# Changing a helical minibinder against an N-acetyltransferase domain

The target, an N-acetyltransferase domain-containing protein: MELRRPRLADKKAVLDMMTEFEKFQSPHDGGFWDTENFVYEDWLESNQEQEMGINLPEGWVPAIQLVAFSEKGQAVGFLNLRLRLSNFLLEEGGHIGYSIRPSERGKGYAKETLRQGLQVAKEKNIKKALVTCSVNNPASRAVILANGGIFEDARNGVERYWIEVANE

The starting design, a 69-residue minibinder: VTKRELYNAQKKLHLTKNQFKKFLRRAKKSGKKDTPKVKKTERRFKRRLRRLEQRYERLKEELDAQQKV

Co-folded model of the target and the binder:
Amino acid sequence: MELRRPRLADKKAVLDMMTEFEKFQSPHDGGFWDTENFVYEDWLESNQEQEMGINLPEGWVPAIQLVAFSEKGQAVGFLNLRLRLSNFLLEEGGHIGYSIRPSERGKGYAKETLRQGLQVAKEKNIKKALVTCSVNNPASRAVILANGGIFEDARNGVERYWIEVANE
Amino acid sequence: VTKRELYNAQKKLHLTKNQFKKFLRRAKKSGKKDTPKVKKTERRFKRRLRRLEQRYERLKEELDAQQKV
Repeated sequence: MELRRPRLADKKAVLDMMTEFEKFQSPHDGGFWDTENFVYEDWLESNQEQEMGINLPEGWVPAIQLVAFSEKGQAVGFLNLRLRLSNFLLEEGGHIGYSIRPSERGKGYAKETLRQGLQVAKEKNIKKALVTCSVNNPASRAVILANGGIFEDARNGVERYWIEVANE
Repeated sequence: VTKRELYNAQKKLHLTKNQFKKFLRRAKKSGKKDTPKVKKTERRFKRRLRRLEQRYERLKEELDAQQKV
């Protein structure tokens, strides 16, 4: 599995994943798109703008949009790495939002996606990453704990965990 | 109304505004800005943006009212 920025050539793989999320009416985190008028190339440009911190709504922060690809080249998940914490992100959103497409769940991709996302956070000098899950989401909790999550508290039905990403 | 609902409404509004801006830029570059197909899509975007703006403003007002007590 490789977690990386999506490229133009990944269009079919990413669209297939997005279609599966929509078909299953599956909640998702770590990526977002508009179903009615989606243009992949525009999404890629918006991802670059988000990473550079330009054209963002007031109060939003720069973020890196990543996609997890299997060894077969299938897109299996999203991860969004926020480079700073706004008030909302500190309370509920965290540094990292991620999700795995429904058909690829239960195969260890979520744990590996978070693990690789934490390495990208380390490269961006995030020494301690906030990662969160709903109190009602035991699968997400298990993934966070498996990546070394230390529980801090719960706010508004969201459990908040800190992960030490680097010792220096 | 929750802070998460407001956050998601703002995100969807922002995404749609950016899609519209990029759609118009692309239509201008292709020389198709005045075709019926582009005009129809433009009207659809404007209608959708009105709905999303109204939803965002409504949620913001409700949340502000809840926090004043």

The site combined two kinds of surface. Target residues Phe32, Trp33, Trp60 and Phe88 offered aromatic rings, while Asp34 and Glu36 in a loop and Asp42, Glu45, Glu49, Glu91 and Glu92 in helices offered negative charge. The binder's first helix made most of the contacts, and its second reached the loop around target Glu36.

Every structure and outcome described here was computed rather than measured.

## 1. N18H

Binder Asn18 only grazed target Ser46 and Asn55. Changing it to histidine was expected to hurt, so the starting design stayed. His18 rested against Ser46, but binder Arg25 lost its salt bridge to target Glu45, and binder Arg26 left target Val39. The ring may have shifted the helix, although new contacts appeared elsewhere too.

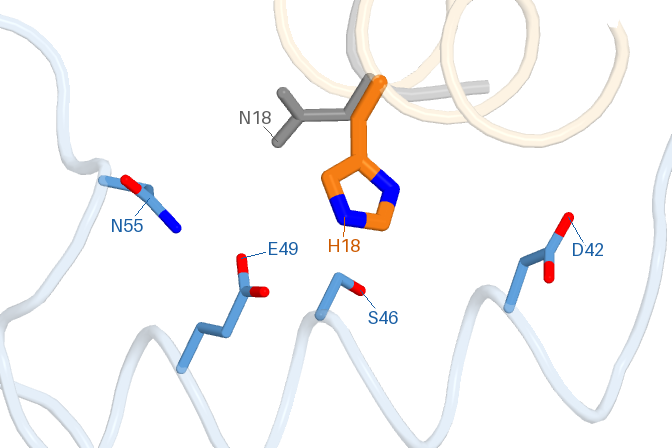
N18H with the old side chain in gray, the new one in orange, and target Asp42, Ser46, Glu49 and Asn55 in blue. Only one of the repeated predictions is pictured each time, with dashes for its possible hydrogen bonds; a bond that most other predictions lack is treated as absent in the text.

## 2. T16K

Binder Thr16, which lay at the fringe of target Asp34, became lysine. Predicted binding was about the same, and the change was not kept. Lys16 formed a salt bridge with Asp34 and hydrogen bonds to the target backbone at Asp34 and Glu36. Losses elsewhere, including the contact between binder Leu15 and target Trp33, may have offset these gains.

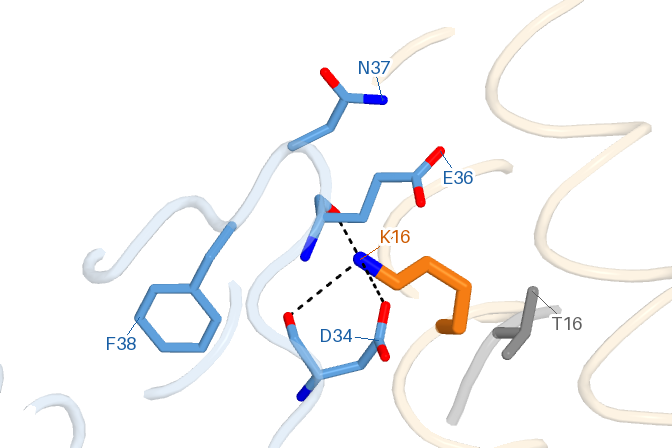
T16K beside target Asp34, Glu36, Asn37 and Phe38.

## 3. L15V

Binder Leu15 sat against target Phe32 and Trp33. With valine there, the variant was a better predicted binder and became the best design so far. Val15 kept only the Trp33 contact, but binder Gln19 gained a hydrogen bond to the backbone of target Glu36, and binder Lys22 reached target Ser46. The shorter side chain probably let the helix settle more snugly.

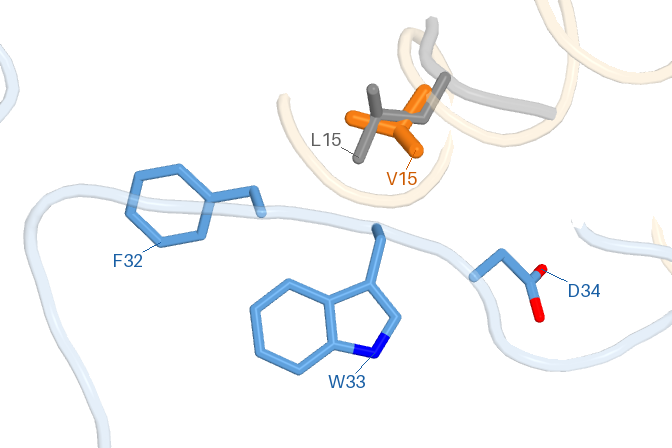
L15V beside target Phe32, Trp33 and Asp34.

## 4. K11W

Binder Lys11 lay against target Phe32 and Trp60, close to the like charge of target Arg82. Tryptophan in its place made a poorer predicted binder and was dropped. Trp11 touched both rings and added target Trp33, yet binder Thr16 and Gln19 lost hydrogen bonds to the target's Asp34–Glu36 loop. Its bulk may have eased the helix away from that loop.

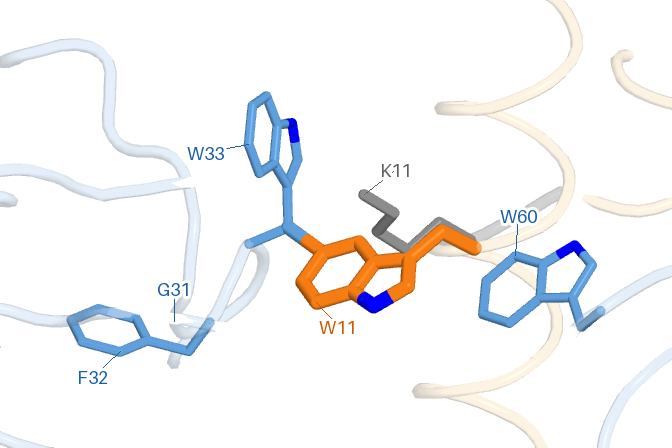
K11W among target Gly31, Phe32, Trp33 and Trp60.

## 5. K11R

The same binder lysine, still against target Phe32 and Trp60, was changed to arginine. This was expected to help, and it joined L15V in the best design so far. Arg11 kept both aromatic contacts without the close approach to target Arg82. Its flat, positively charged end suits aromatic faces, so better stacking and less repulsion are plausible explanations.

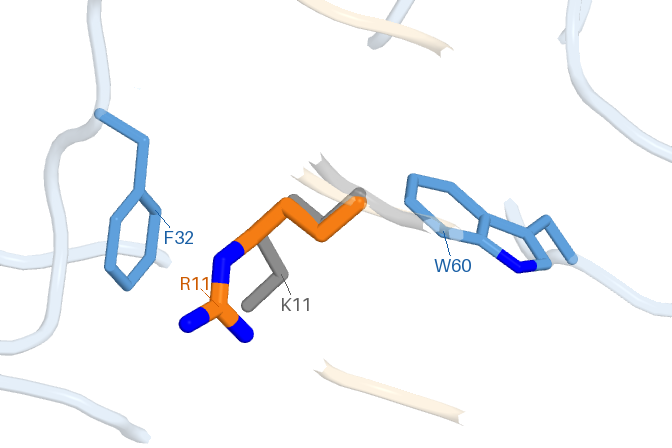
K11R with target Phe32 and Trp60.

## 6. R11M

Methionine replaced binder Arg11, the neighbor of target Phe32 and Trp60. The variant was a poorer predicted binder, and arginine stayed. Met11 touched the same rings, while binder Arg4 traded its salt bridge with target Glu92 for one with Asp29. Nonpolar contact alone seemed insufficient at position 11, perhaps because a positive charge adds attraction to the rings.

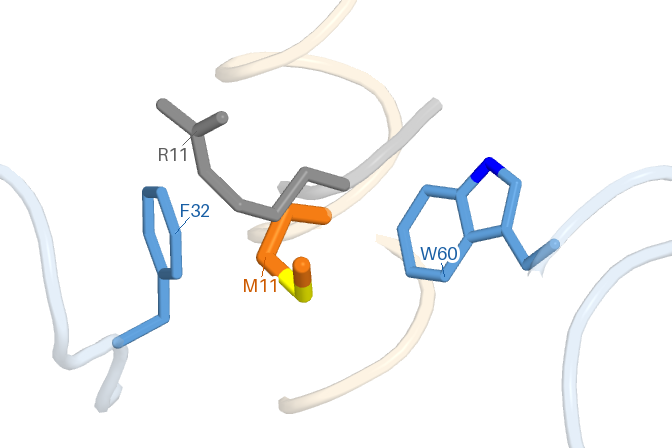
R11M with target Phe32 and Trp60.

## 7. K68A

Binder Lys68, near the end of the second helix, had no lasting contact with the target. Alanine left predicted binding essentially unchanged and was not adopted. It made no contact either, as suits a position away from the interface.

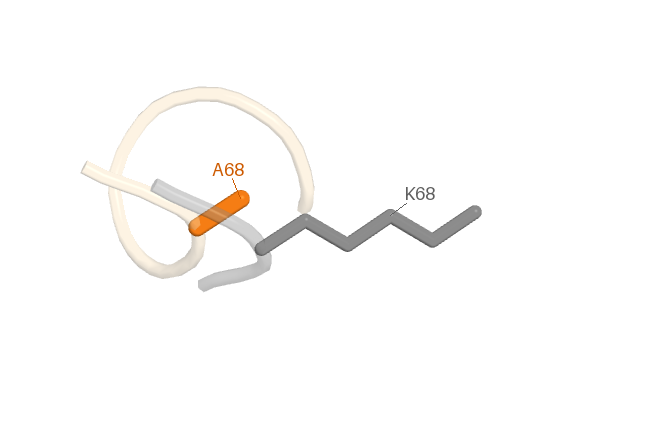
K68A, with no target residue near enough to be drawn.

## 8. K22N

Binder Lys22 lay along target Asp42, Glu45 and Ser46 and formed salt bridges with Glu45 and Glu49. The change to asparagine was expected to hurt greatly and was discarded. Asn22 reached only Asp42, and binder Val15 lost target Trp33. A short, neutral side chain apparently could neither cover this stretch of target helix nor pair with its charges.

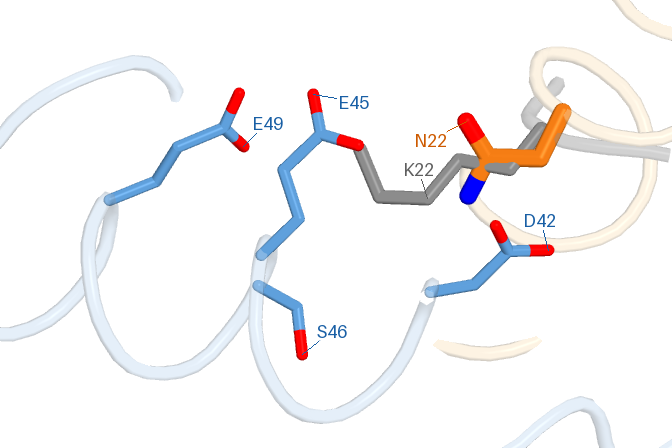
K22N facing target Asp42, Glu45, Ser46 and Glu49.

## 9. D64E

Binder Asp64, which had no regular partner on the target, became glutamate. The prediction hardly moved, so the best design so far stood. Glu64 also stayed clear of the target. Binder His14 lost its contact with target Trp60, at no evident cost.

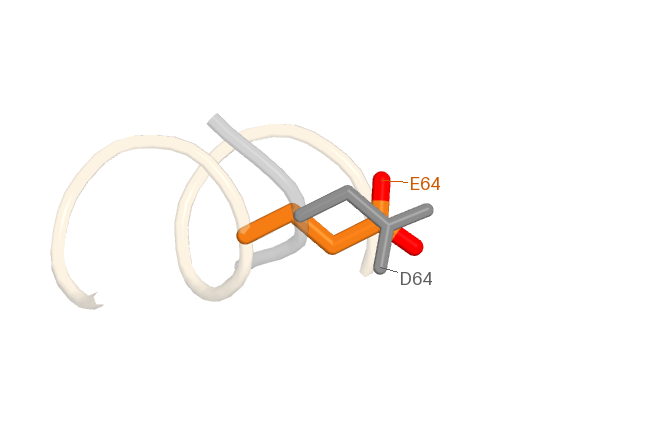
D64E, with no target residue within drawing distance.

## 10. R4E/Q10L/Q19E

Binder Arg4 touched target Phe88 and paired with Glu92. Binder Gln10 lay against target Pro57 and Trp60, hydrogen bonding to the latter, and binder Gln19 hydrogen bonded to the target backbone at Asp34 and Glu36. Changing all three gave a far poorer predicted binder, and none was kept.

Glu4 only brushed the old partners, Leu10 had no stable contact, and Glu19 kept the Asp34 backbone bond but placed a negative charge beside that aspartate. Added acids on an acidic site and lost polar contacts could both have mattered, and the changes cannot be judged separately.

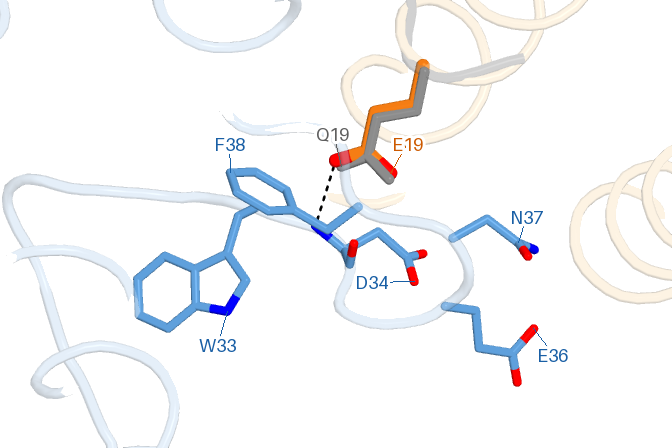
Q19E beside target Trp33, Asp34, Glu36, Asn37 and Phe38.

## 11. Q10K/R11Y/R25K

Binder Gln10 contacted target Pro57 and Trp60, binder Arg11 lay against target Phe32 and Trp60, and binder Arg25 paired with target Glu45. Together, the changes were expected to hurt badly, and they were set aside.

Lys10 merely skimmed target Glu58, Tyr11 retained only Trp60, and Lys25 had no consistent partner. Each position gave up something, so no single change can be blamed. Even keeping the positive charge at position 25 did not preserve its salt bridge.

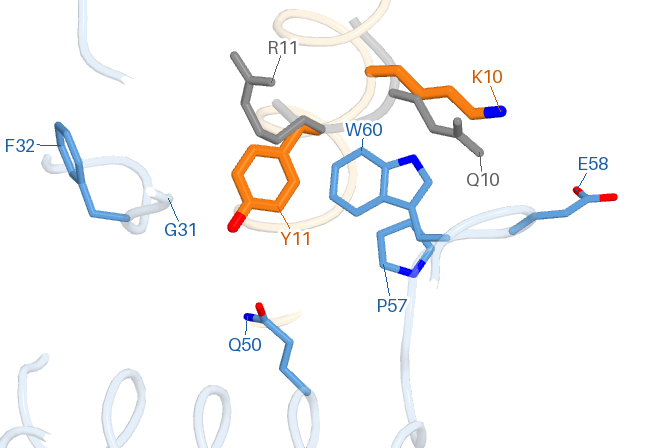
R11Y and Q10K near target Phe32, Gln50, Pro57, Glu58 and Trp60.

## 12. H14F/K22I/T41A

Binder His14 rested on target Pro57 and Trp60, binder Lys22 spanned target Asp42, Glu45, Ser46 and Glu49, and binder Thr41 touched target Asn37. This variant was a much poorer predicted binder and went no further.

Phe14 contacted target Leu56 and Pro57 but not Trp60, which also lost its hydrogen bond with binder Gln10. Ile22 still covered Asp42, Glu45 and Ser46, without salt bridges, and Ala41 fell short of the target. Any of these losses could have contributed.

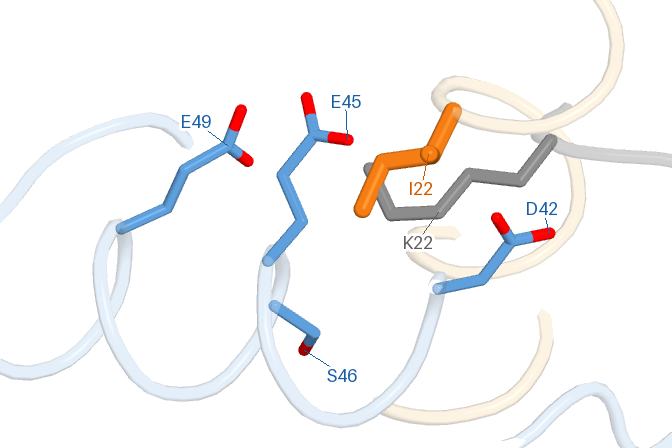
K22I facing target Asp42, Glu45, Ser46 and Glu49.

## 13. K21Y

Binder Lys21 had only a glancing contact with target Asn55. Tyrosine was expected to make little difference and was not carried forward. Tyr21 found no steady partner, and a few contacts lapsed elsewhere, including that of binder Lys22 with target Ser46. The ring seemed to have nothing to lie against.

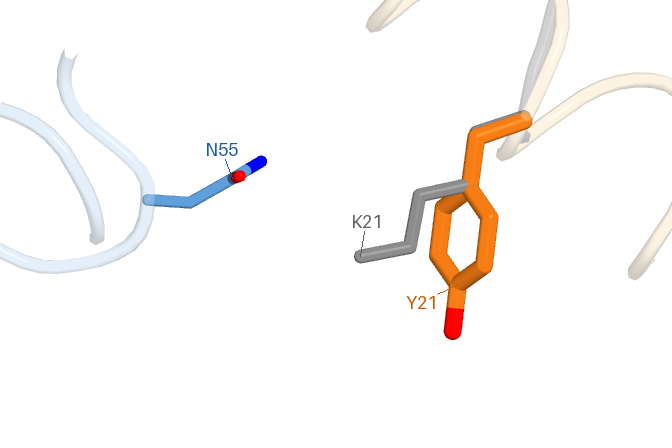
K21Y near target Asn55.

## 14. T16V/K21R/K22F

Binder Thr16 hydrogen bonded to target Asp34, and binder Lys21 grazed target Asn55. Binder Lys22 covered target Asp42, Glu45 and Ser46, with salt bridges to Glu45 and Glu49. The combination was a better predicted binder, and all three changes entered the best design so far.

Val16 nestled against Asp34, Arg21 formed a salt bridge with Glu49, and Phe22 covered Asp42, Glu45 and Ser46. Binder Lys12 also gained a salt bridge to Asp34. One reading is that Arg21 took over the charge pairing while Phe22 supplied a broad contact surface. Isoleucine had touched the same residues in variant 12, however, and no change here was tested alone.

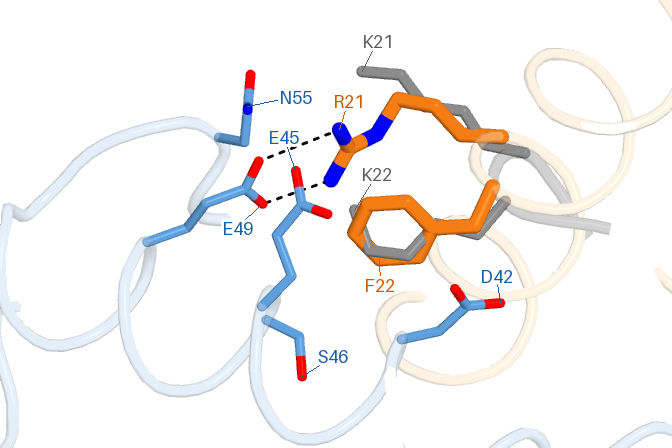
K22F and K21R with target Asp42, Glu45, Ser46, Glu49 and Asn55.

## 15. R48K

Binder Arg48 formed salt bridges with target Asp34 and Glu36 and also leaned on Glu36. Lysine gave a comparable predicted binder, so arginine remained. Lys48 kept both salt bridges while losing the close packing, which suggests that either positive side chain could serve here.

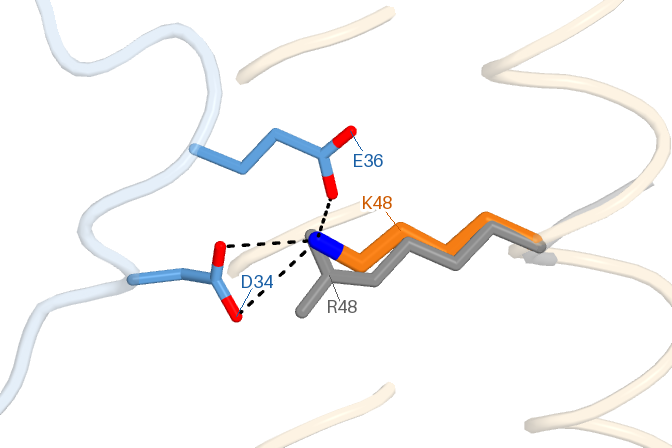
R48K with target Asp34 and Glu36.

## 16. R44N

Binder Arg44, paired with target Glu36, was changed to asparagine. The change was expected neither to help nor to hurt appreciably, and it was not kept. Asn44 had no persistent target contact. The lost salt bridge may have been dispensable because binder Arg48 also engaged Glu36.

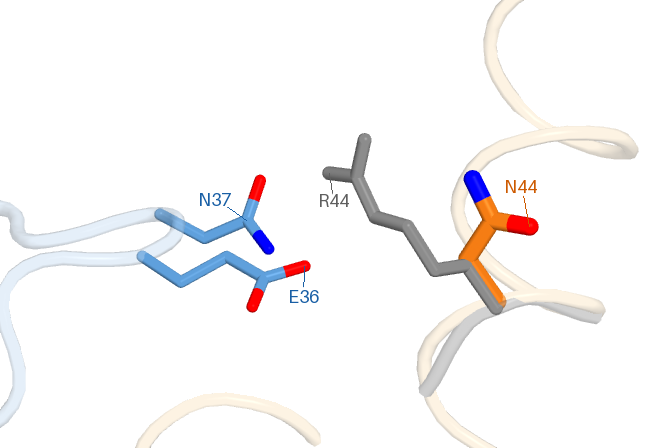
R44N near target Glu36 and Asn37.

## 17. K12F/N18L/R26K

Binder Lys12 paired with target Asp34, binder Asn18 lightly touched target Ser46, and binder Arg26 lay on target Val39 while pairing with Asp42. These changes were expected to hurt and were left out.

Phe12 met Asp34 without a salt bridge, Leu18 only skirted target Ser46 and Glu49, and Lys26 kept Asp42 but lost Val39. Binder Val16 also lost Asp34. A weaker hold on that aspartate is one possible cause, though the changes were not separated.

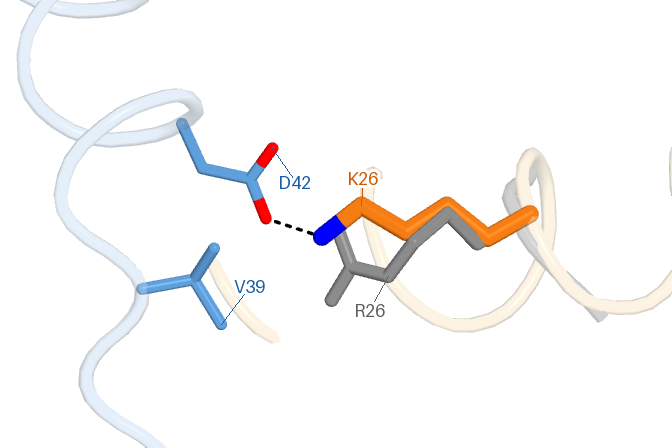
R26K with target Val39 and Asp42.

## The overall best design

Variant 14 was the best overall, carrying K11R/L15V/T16V/K21R/K22F. It was a far better predicted binder than the starting design, and its interface was modelled with confidence.

Its sequence: VTKRELYNAQRKLHVVKNQFRFFLRRAKKSGKKDTPKVKKTERRFKRRLRRLEQRYERLKEELDAQQKV

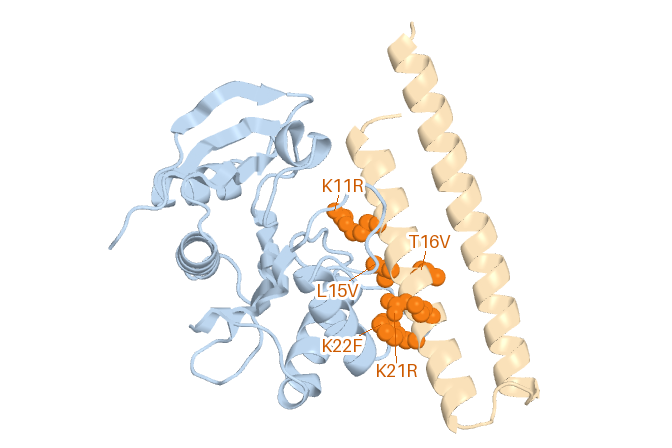
The final complex, with the target in pale blue, the binder in pale orange and the side chains that differ from the start as orange spheres.

## What this target wants from a binder

The predictions favor a helix that fits closely against the target's aromatic residues and presents positive charges to its acids. The clearest preferences were arginine at binder position 11, against target Phe32 and Trp60, and a compact valine at 15, against target Trp33. Binder Tyr7, Gln10 and His14 completed the cover around Trp60, while binder Lys3 and Arg4 touched target Phe88 and paired with Glu91 and Glu92.

Along the target helix from Asp42 to Glu49, the predictions favor a large side chain at binder position 22 with positive charges around it: lysine, or phenylalanine when accompanied by Arg21 and Val16. Binder Arg25 and Arg26 paired with target Glu45 and Asp42. The target's Asp34–Glu36 loop was held by binder Lys12, Val16, Gln19 and a positive side chain at 48, while the changes tried at binder positions 44, 64 and 68 mattered little.

The predictions argue against tryptophan or methionine at binder position 11, histidine at 18 and, most strongly, asparagine at 22. On the weaker evidence of combined changes, they also discourage acids at 4 and 19 and the loss of Gln10's hydrogen bond to target Trp60.